Scientist: How does a nanobody grip a helical surface where a tryptophan and small alanines lie among charged side chains? That is the problem posed by this rubrerythrin diiron-binding domain-containing protein from Chloroflexota.

The target is: MNQQDRTIAALFDRLIRGEKATQTFYLRLSEMFAHEPRAAEVWWKLAADEASHIHLLEQAREGLTAEQLAAPADPEFLRVARNAAAHSPEEGLAQVQTLEDAYQLAHATEHTEFNAVFEVVISELFPVAVQRPFVRSQLQEHVDRLGALEPPEWRYSVVAKRGTEGEK

The starting nanobody is: QVQLVESGGGLVQAGGSLRLSCTASGRTSSILMMAWFRQAPGKEREFLATVDWSDGTAYYMDSVKGRFTISRDKGKNTVYLQMDSLKPEDTAVYYCTAIEFSGGLHEYWGQGTQVTVSS

Predicted structure:
């Protein structure tokens, strides 16, 4: 990696790309389960949560000077962000056959070290006294939306649909 | 708070077109996404299309892709749904929604506008 790939600016770029990939993943799930309106709406709300995460990252970045953005980022944060940006959860969609498969993939996506890095980055760039509990509660509410897809027996019964070309 | 008002619904013959509008007022500066849903009689509400408010990127459910176009005008705080090649099965009440972020994620809905497509 060169120096430009190791900066705070590079960290933000990769975190934002990771959040955008997850937003797209949830929008694709909403399409695949459009015939089950309860599931489609949950996926859409999860996508909206990702839009809020992107917004927070963009606001934090806007608050930094060019010198701050050029400063070195924590190497472990860079590693986590790079991995998330390079490996979209969208890659798993081809293997989703039921809502249970989608649920397990979403659950795995939401229990990664990426969210921990996001929490630390946002909490360090906003007023400390309120930021960490707020960010933590937003991430918890985000993950808790998956609870609207209970129970597992129902999830096994809902078959994914693929593309408008396949609807016929 | 955000208030949403839909307009542009009505009666149209199959194959025809309509353009729906939804204007947001109130705390609109923190809107992140807007969307269109519809609900046909006796059916559950169906998600149709959404637009990212900041960059205008649009996403469509496959059932309407190629026939419907969502767009937004940030200056007017308005989202549009252009509906072409309308079919009788598109008959529904169409709802505008907005996702807003201010101390948490907040969801707002309009009252809906009726679209009726006659054969």
């Amino acid at each position: 990696m060169n120096q430009q790939d190791r900066t705070i600016a590079a960290l933000f770029d990769r975190l934002i790309r990771g959040e955008k990939a997850t937003q797209t993943f949830y929008l694709r799930l909403s399409e695949m389960f459009a015939h089950e309106p309860r599931a489609a709406e949950v996926w859409w709300k999860l996508a909206a949560d990702e839009a809020s995460h992107i917004h927070l990252l963009e606001q934090a970045r806007e608050g930094l000077t060019a010198e701050q953005l050029a400063a070195p980022a924590d190497p472990e944060f860079l590693r986590v962000a790079r991995n998330a940006a390079a490996h979209s959860p969208e890659e798993g969609l081809a293997q989703v056959q039921t809502l249970e498969d989608a649920y397990q993939l979403a659950h795995a996506t939401e229990h990664t070290e990426f969210n921990a890095v996001f929490e630390v980055v946002i909490s360090e760039l906003f007023p400390v006294a309120v930021q960490r509990p707020f960010v933590r509660s937003q991430l918890q509410e985000h993950v808790d939306r998956l609870g609207a897809l209970e129970p597992p027996e129902w999830r096994y019964s809902v078959v994914a649909k693929r593309g408008t070309e396949g609807e016929k | 708070q955000v208030q949403l008002v839909e307009s542009g619904g009505g009666l149209v013959q199959a194959g025809g077109s309509l353009r729906l509008s939804c204007t947001a007022s109130g705390r609109t500066s923190s809107i992140l996404m807007m969307a269109w849903f519809r609900q046909a009689p006796g059916k559950e509400r169906e998600f149709l299309a959404t637009v990212d408010w900041s960059d205008g990127t649009a996403y469509y459910m496959d059932s309407v892709k190629g026939r419907f176009t969502i767009s937004r005008d940030k200056g007017k705080n308005t989202v549009y749904l252009q509906m072409d090649s309308l079919k009788p099965e598109d008959t529904a009440v169409y709802y505008c929604t907005a996702i807003e972020f201010s101390g948490g994620l907040h969801e707002y809905w309009g009252q809906g506008t009726q679209v009726t497509v006659s054969s």

Colleague: All structures and outcomes here are computed predictions, not measurements. Numbering runs sequentially along each chain, with no antibody scheme. Each variant is compared with the reference, the best design so far.

Scientist: Suppose the binder gets isoleucine in place of Leu32 and methionine in place of Glu107. What happens to binding?

Colleague: Predicted binding decreases. In CDR1, Ile32 lies against the target's Ala51, Ser52 and His55, as leucine does. In CDR3, Met107 touches the target's Trp44 and Lys45 but gives up glutamate's salt bridge to that lysine. Either the lost charge or the altered branching could be responsible.

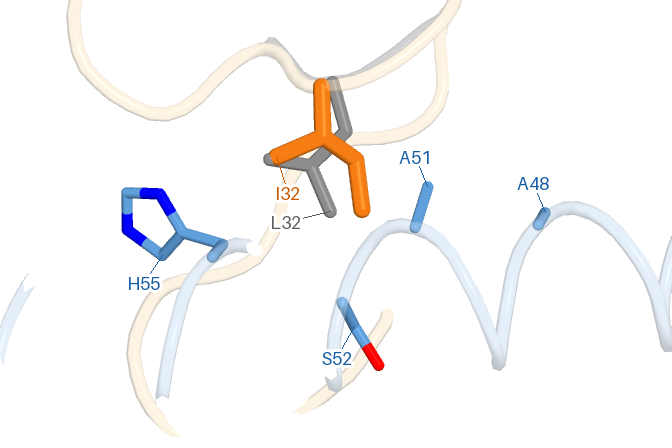
Isoleucine (orange) in place of Leu32 (gray), with the target's Ala51, Ser52 and His55 in blue. Only one of the repeated predictions is pictured each time, with dashes for its possible hydrogen bonds; the text goes by what most predictions agree on, which may be fewer bonds.

Scientist: How does aspartate in place of Ile99, with tryptophan in place of Leu105, look?

Colleague: Very poor: predicted binding deteriorates sharply, and no reliable bound arrangement emerges. In the reference, these CDR3 residues cover the target's Trp44, Ala48 and Asp49. Burying a carboxylate could be costly, as could fitting a large ring, but this pair cannot separate the two.

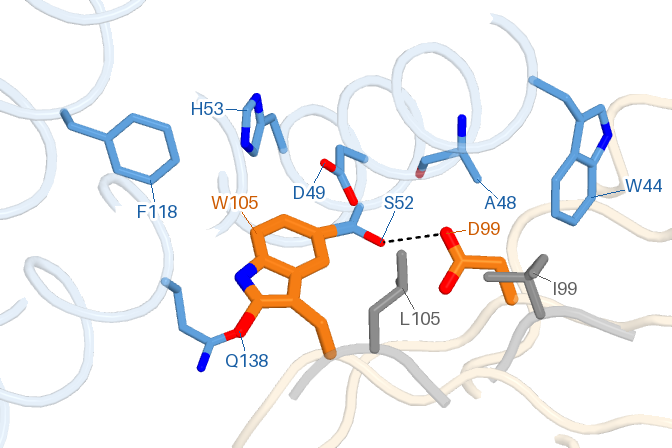
Aspartate in place of Ile99 and tryptophan in place of Leu105, near the target's Trp44, Ala48 and Asp49.

Scientist: Does phenylalanine in place of Gly103 raise binding?

Colleague: It does in the prediction, so this becomes the reference. Like glycine, Phe103 only grazes the target's Phe134, so its own contacts don't explain the gain. Elsewhere, the binder's Phe37 now meets the target's Glu41, and the binder's Glu107 no longer sits close to that like charge. The interface may settle a little differently.

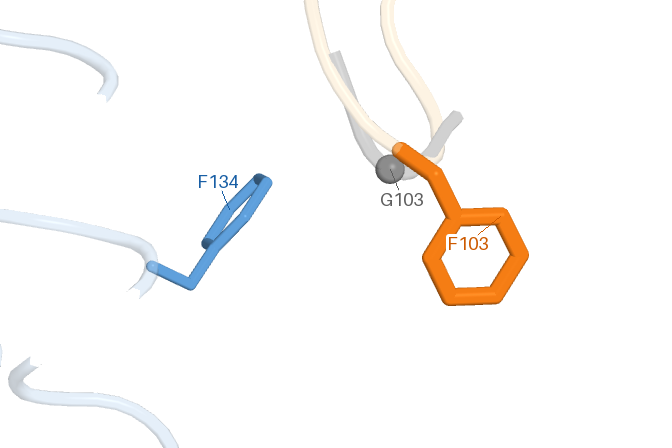
Phenylalanine in place of Gly103, with the target's Phe134.

Scientist: Is a variant with tryptophan in place of Ile99 and leucine in place of Ser102 the better binder?

Colleague: No, it is predicted to be far worse, with no trustworthy placement on the target. Ile99 normally fits against the target's Trp44 and Ala48, while Ser102 just brushes its Phe134. Tryptophan may be too bulky for that space, though the leucine could also disturb CDR3.

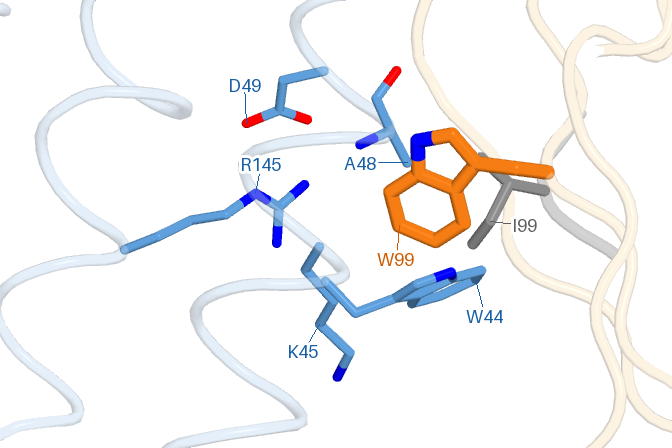
Tryptophan in place of Ile99, near the target's Trp44, Lys45 and Ala48.

Scientist: How would lysine in place of His106 change the interaction?

Colleague: It likely wouldn't, by the prediction. Neither side chain at this CDR3 position keeps a lasting contact with the target, so the added charge presumably has no partner. His106 stays.

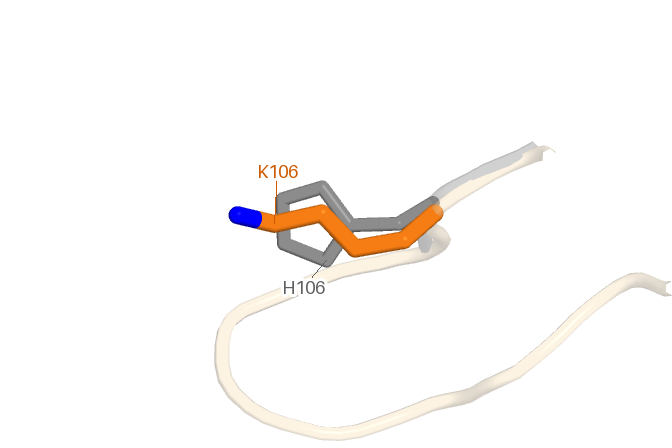
Lysine in place of His106, with no target residue near enough to draw.

Scientist: What would you anticipate from methionine in place of Leu32?

Colleague: Essentially no change in predicted binding. Methionine covers the same target residues, Ala51, Ser52 and His55, and a flexible hydrophobic chain seems an adequate substitute. The binder's Glu107 also comes near the target's Glu41 again. Leucine is kept.

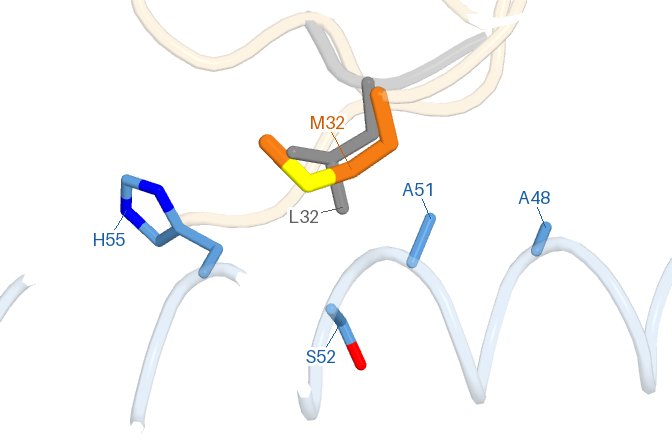
Methionine in place of Leu32, against the target's Ala51, Ser52 and His55.

Scientist: What happens with methionine in place of Leu32 together with aspartate in place of Ile99?

Colleague: Predicted binding decreases steeply, and the binding geometry becomes uncertain. Since Met32 alone is tolerated, the aspartate is the likely cause. It replaces hydrocarbon lying against the target's Trp44 and Ala48 with a charge that would have to shed water for little in return.

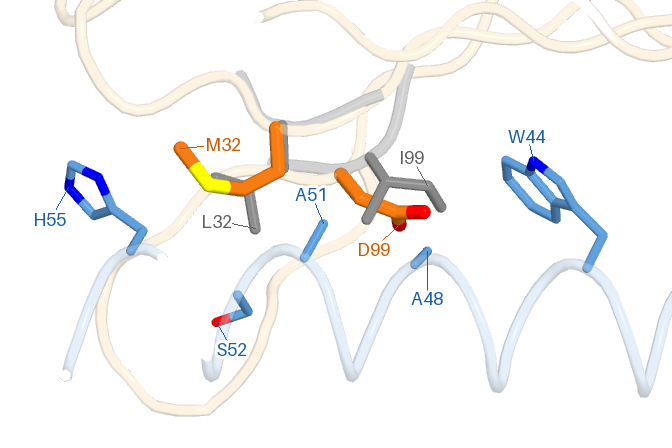
Methionine in place of Leu32 and aspartate in place of Ile99, with the target's Trp44, Ala48, Ala51 and His55.

Scientist: How do histidine in place of Leu32 and aspartate in place of Thr97 look?

Colleague: Very poor; the modelled binding falls far, leaving no dependable complex. Histidine brings a polar ring to leucine's spot by the target's Ala51 and His55. Aspartate puts a charge at the base of CDR3, where threonine skims the target's Trp44. Either could be damaging.

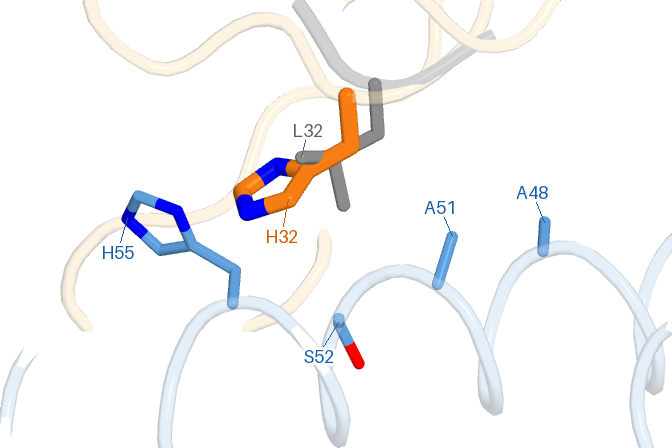
Histidine in place of Leu32, near the target's Ala51, Ser52 and His55.

Scientist: Tell me whether aspartate in place of Gly104 raises binding.

Colleague: It doesn't; it lowers predicted binding. This CDR3 glycine lightly touches the target's Phe134 and Gln138. Aspartate instead sits near the target's Glu141, so repulsion is plausible, and the loop may also miss glycine's small size.

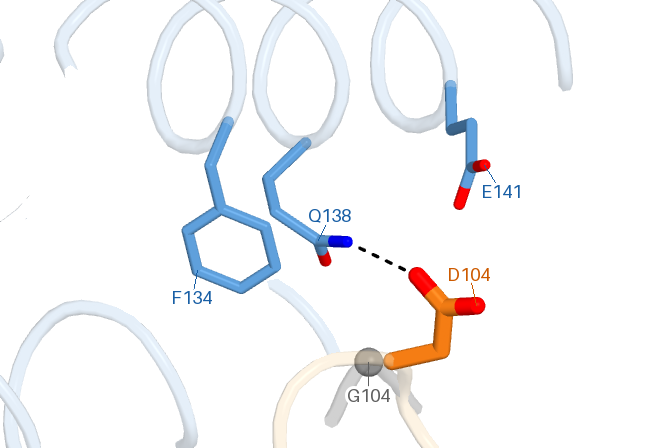
Aspartate in place of Gly104, with the target's Phe134, Gln138 and Glu141.

Scientist: Is the variant with lysine in place of Leu32 predicted to bind better?

Colleague: No, it is predicted to be much worse, and it finds no convincing way to dock. Leucine and methionine both suit the patch formed by the target's Ala51, Ser52 and His55. Lysine is about methionine's size, which suggests the trouble is its charge, as none of those residues is acidic.

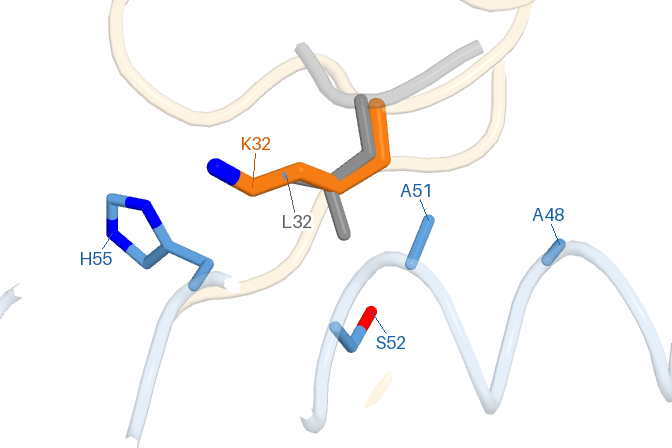
Lysine in place of Leu32, near the target's Ala51, Ser52 and His55.

Scientist: How would methionine in place of Gly104 change the interaction?

Colleague: It would be expected to weaken it. Methionine only brushes the target's Gln138 and loses glycine's light touch on Phe134, while the binder's Glu107 again nears the target's Glu41. Since an uncharged residue also does worse here, size or loop shape may matter beyond charge.

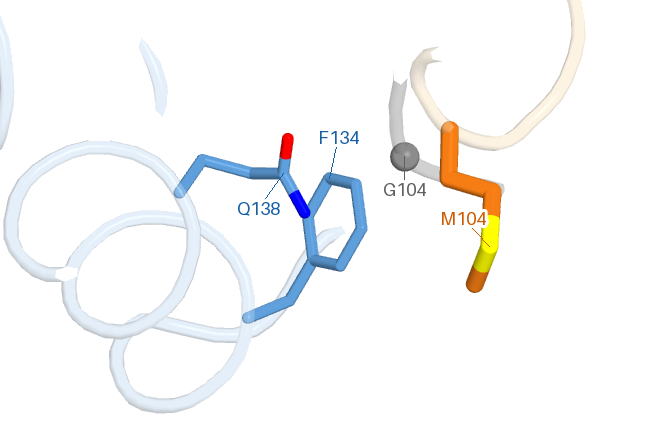
Methionine in place of Gly104, with the target's Phe134 and Gln138.

Scientist: What would you anticipate from serine in place of Gly104 and glutamine in place of Glu107?

Colleague: Essentially no predicted change, so the reference stands. Ser104 grazes the target's Gln138, and Gln107 trades the salt bridge for faint contact with the target's Trp44 and Lys45. Unless the effects cancel, a small residue is acceptable at 104 and the bridge is dispensable. That weakens lost charge as the explanation for the Ile32 and Met107 variant.

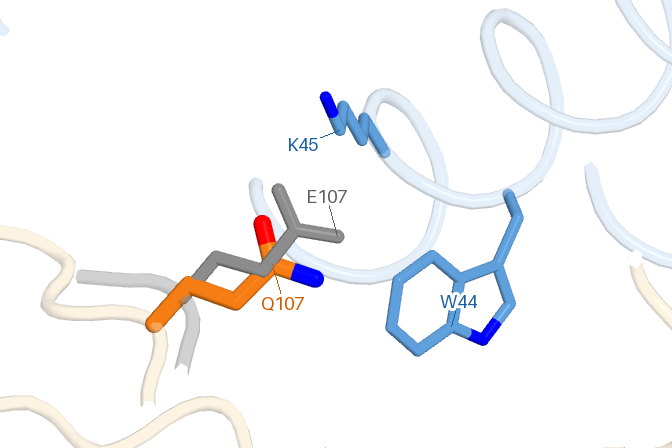
Glutamine in place of Glu107, near the target's Trp44 and Lys45.

Scientist: Suppose I introduce asparagine in place of Leu105. What happens?

Colleague: Predicted binding stays put. Leucine rests against the target's Ala48 and Asp49, whereas asparagine hydrogen-bonds to Asp49. The polar bond seems to compensate for the lost packing, so this position need not be hydrophobic. The reference keeps leucine.

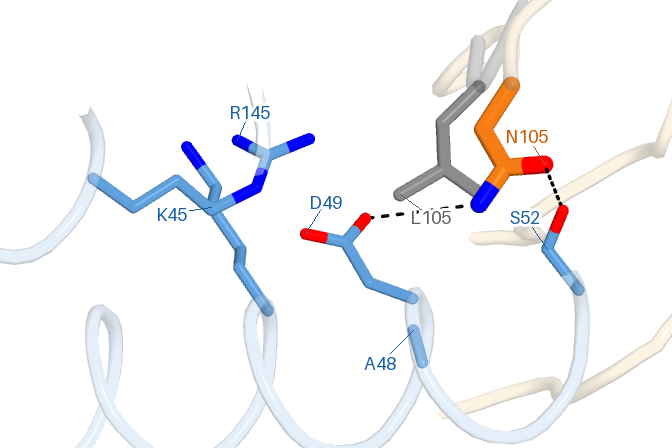
Asparagine in place of Leu105, with the target's Ala48 and Asp49.

Scientist: How does leucine in place of Thr97, with valine in place of Ile99, look?

Colleague: Poor; binding deteriorates in the model. Leu97 makes fuller contact with the target's Trp44 than threonine does, and Val99 still meets Trp44 and Ala48, so the contacts don't account for the decline. Leucine might crowd the ring, or the shorter valine might leave a gap.

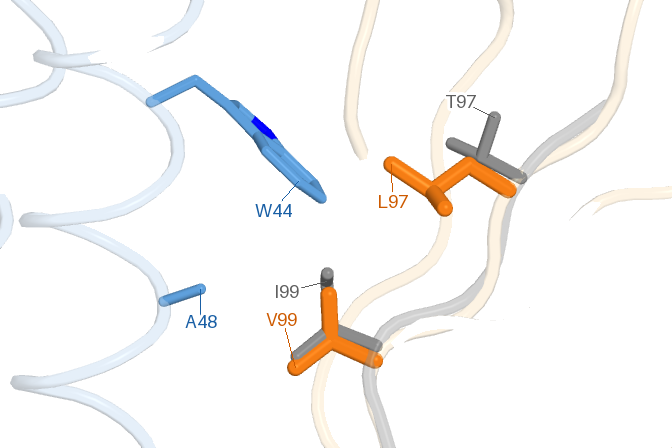
Leucine in place of Thr97 and valine in place of Ile99, with the target's Trp44 and Ala48.

Scientist: Do valine in place of Thr97 and aspartate in place of Glu100 raise binding?

Colleague: They do in the prediction, and both enter the reference. Valine keeps threonine's branched shape but swaps its hydroxyl for a methyl, and now nestles against the target's Trp44. Neither acid at position 100 holds a steady target contact. That makes valine the more obvious explanation, though an effect of Asp100 on the loop cannot be excluded.

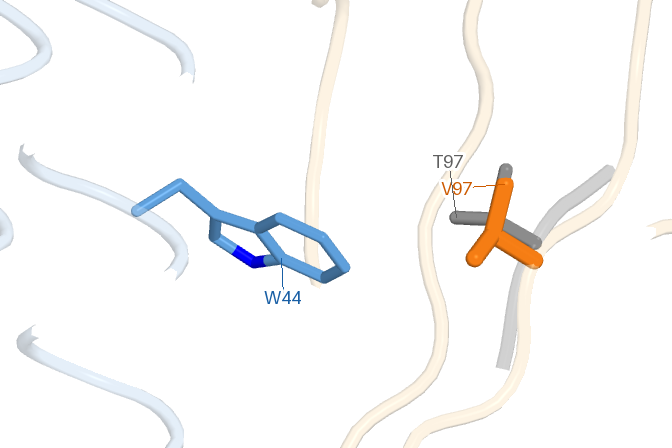
Valine in place of Thr97, beside the target's Trp44.

Scientist: Is the variant with arginine in place of Leu105 the better binder?

Colleague: Yes, it is predicted better and becomes the reference. Arginine gives up leucine's contact with the target's Ala48 but still lies against Asp49, adding a salt bridge to it and a hydrogen bond to the backbone of the target's Lys45. These apparently outweigh the like charge of the target's nearby Arg145. Asparagine's hydrogen bond only breaks even, so charge and reach probably both help.

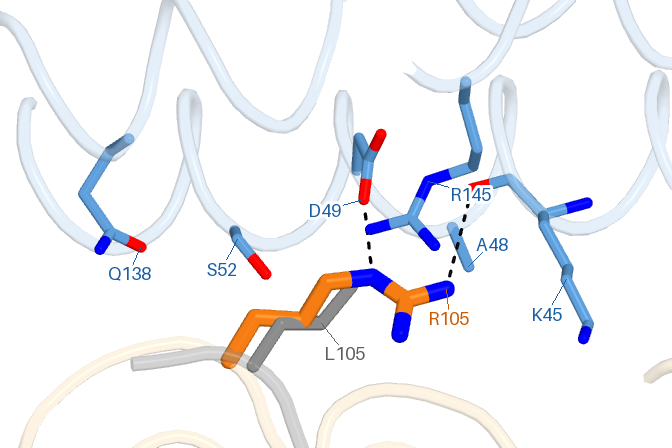
Arginine in place of Leu105, with the target's Lys45, Asp49 and Arg145.

Scientist: Which design comes out best overall?

Colleague: That one, carrying Val97, Asp100, Phe103 and Arg105. It is predicted to bind far better than the starting nanobody, with a confidently modelled interface.

Its sequence is: QVQLVESGGGLVQAGGSLRLSCTASGRTSSILMMAWFRQAPGKEREFLATVDWSDGTAYYMDSVKGRFTISRDKGKNTVYLQMDSLKPEDTAVYYCVAIDFSFGRHEYWGQGTQVTVSS

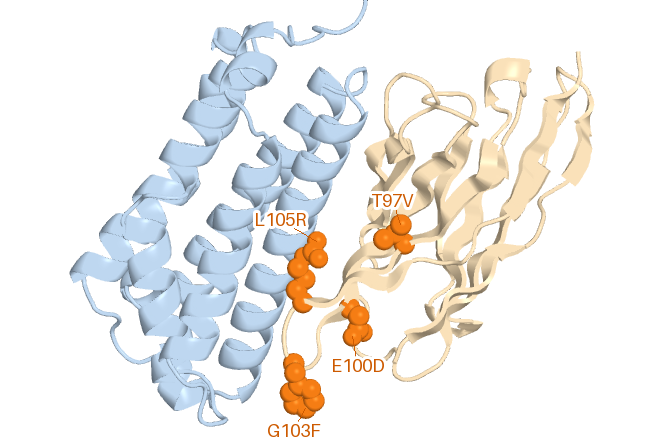
The final complex, with the target pale blue, the binder pale orange and the side chains that differ from the start as orange spheres.

Scientist: So what does this target want from a binder?

Colleague: The predictions favor a close hydrophobic fit around the target's Trp44 and Ala48. The binder's Ala35, Phe37, Phe47, Val97 and Ile99 surround the tryptophan, Thr50 hydrogen-bonds to it, and Met33 covers Ala48 and Ala51. Further along, leucine or methionine at binder position 32 suits the target's Ala51, Ser52 and His55, while the binder's Phe101 reaches Leu56 and Phe134. Many of these positions are never varied, so their roles rest on modelled contacts alone.

In CDR3, the predictions also favor phenylalanine at 103, glycine or perhaps serine at 104, and arginine at 105 to pair with the target's Asp49. They argue against lysine at 32, aspartate at 99, and aspartate or methionine at 104. Every variant that replaces Ile99 fares worse, though always alongside another mutation, so isoleucine is the safest choice there. Overall, they favor keeping charge out of the hydrophobic center and placing it where the target offers an opposite charge.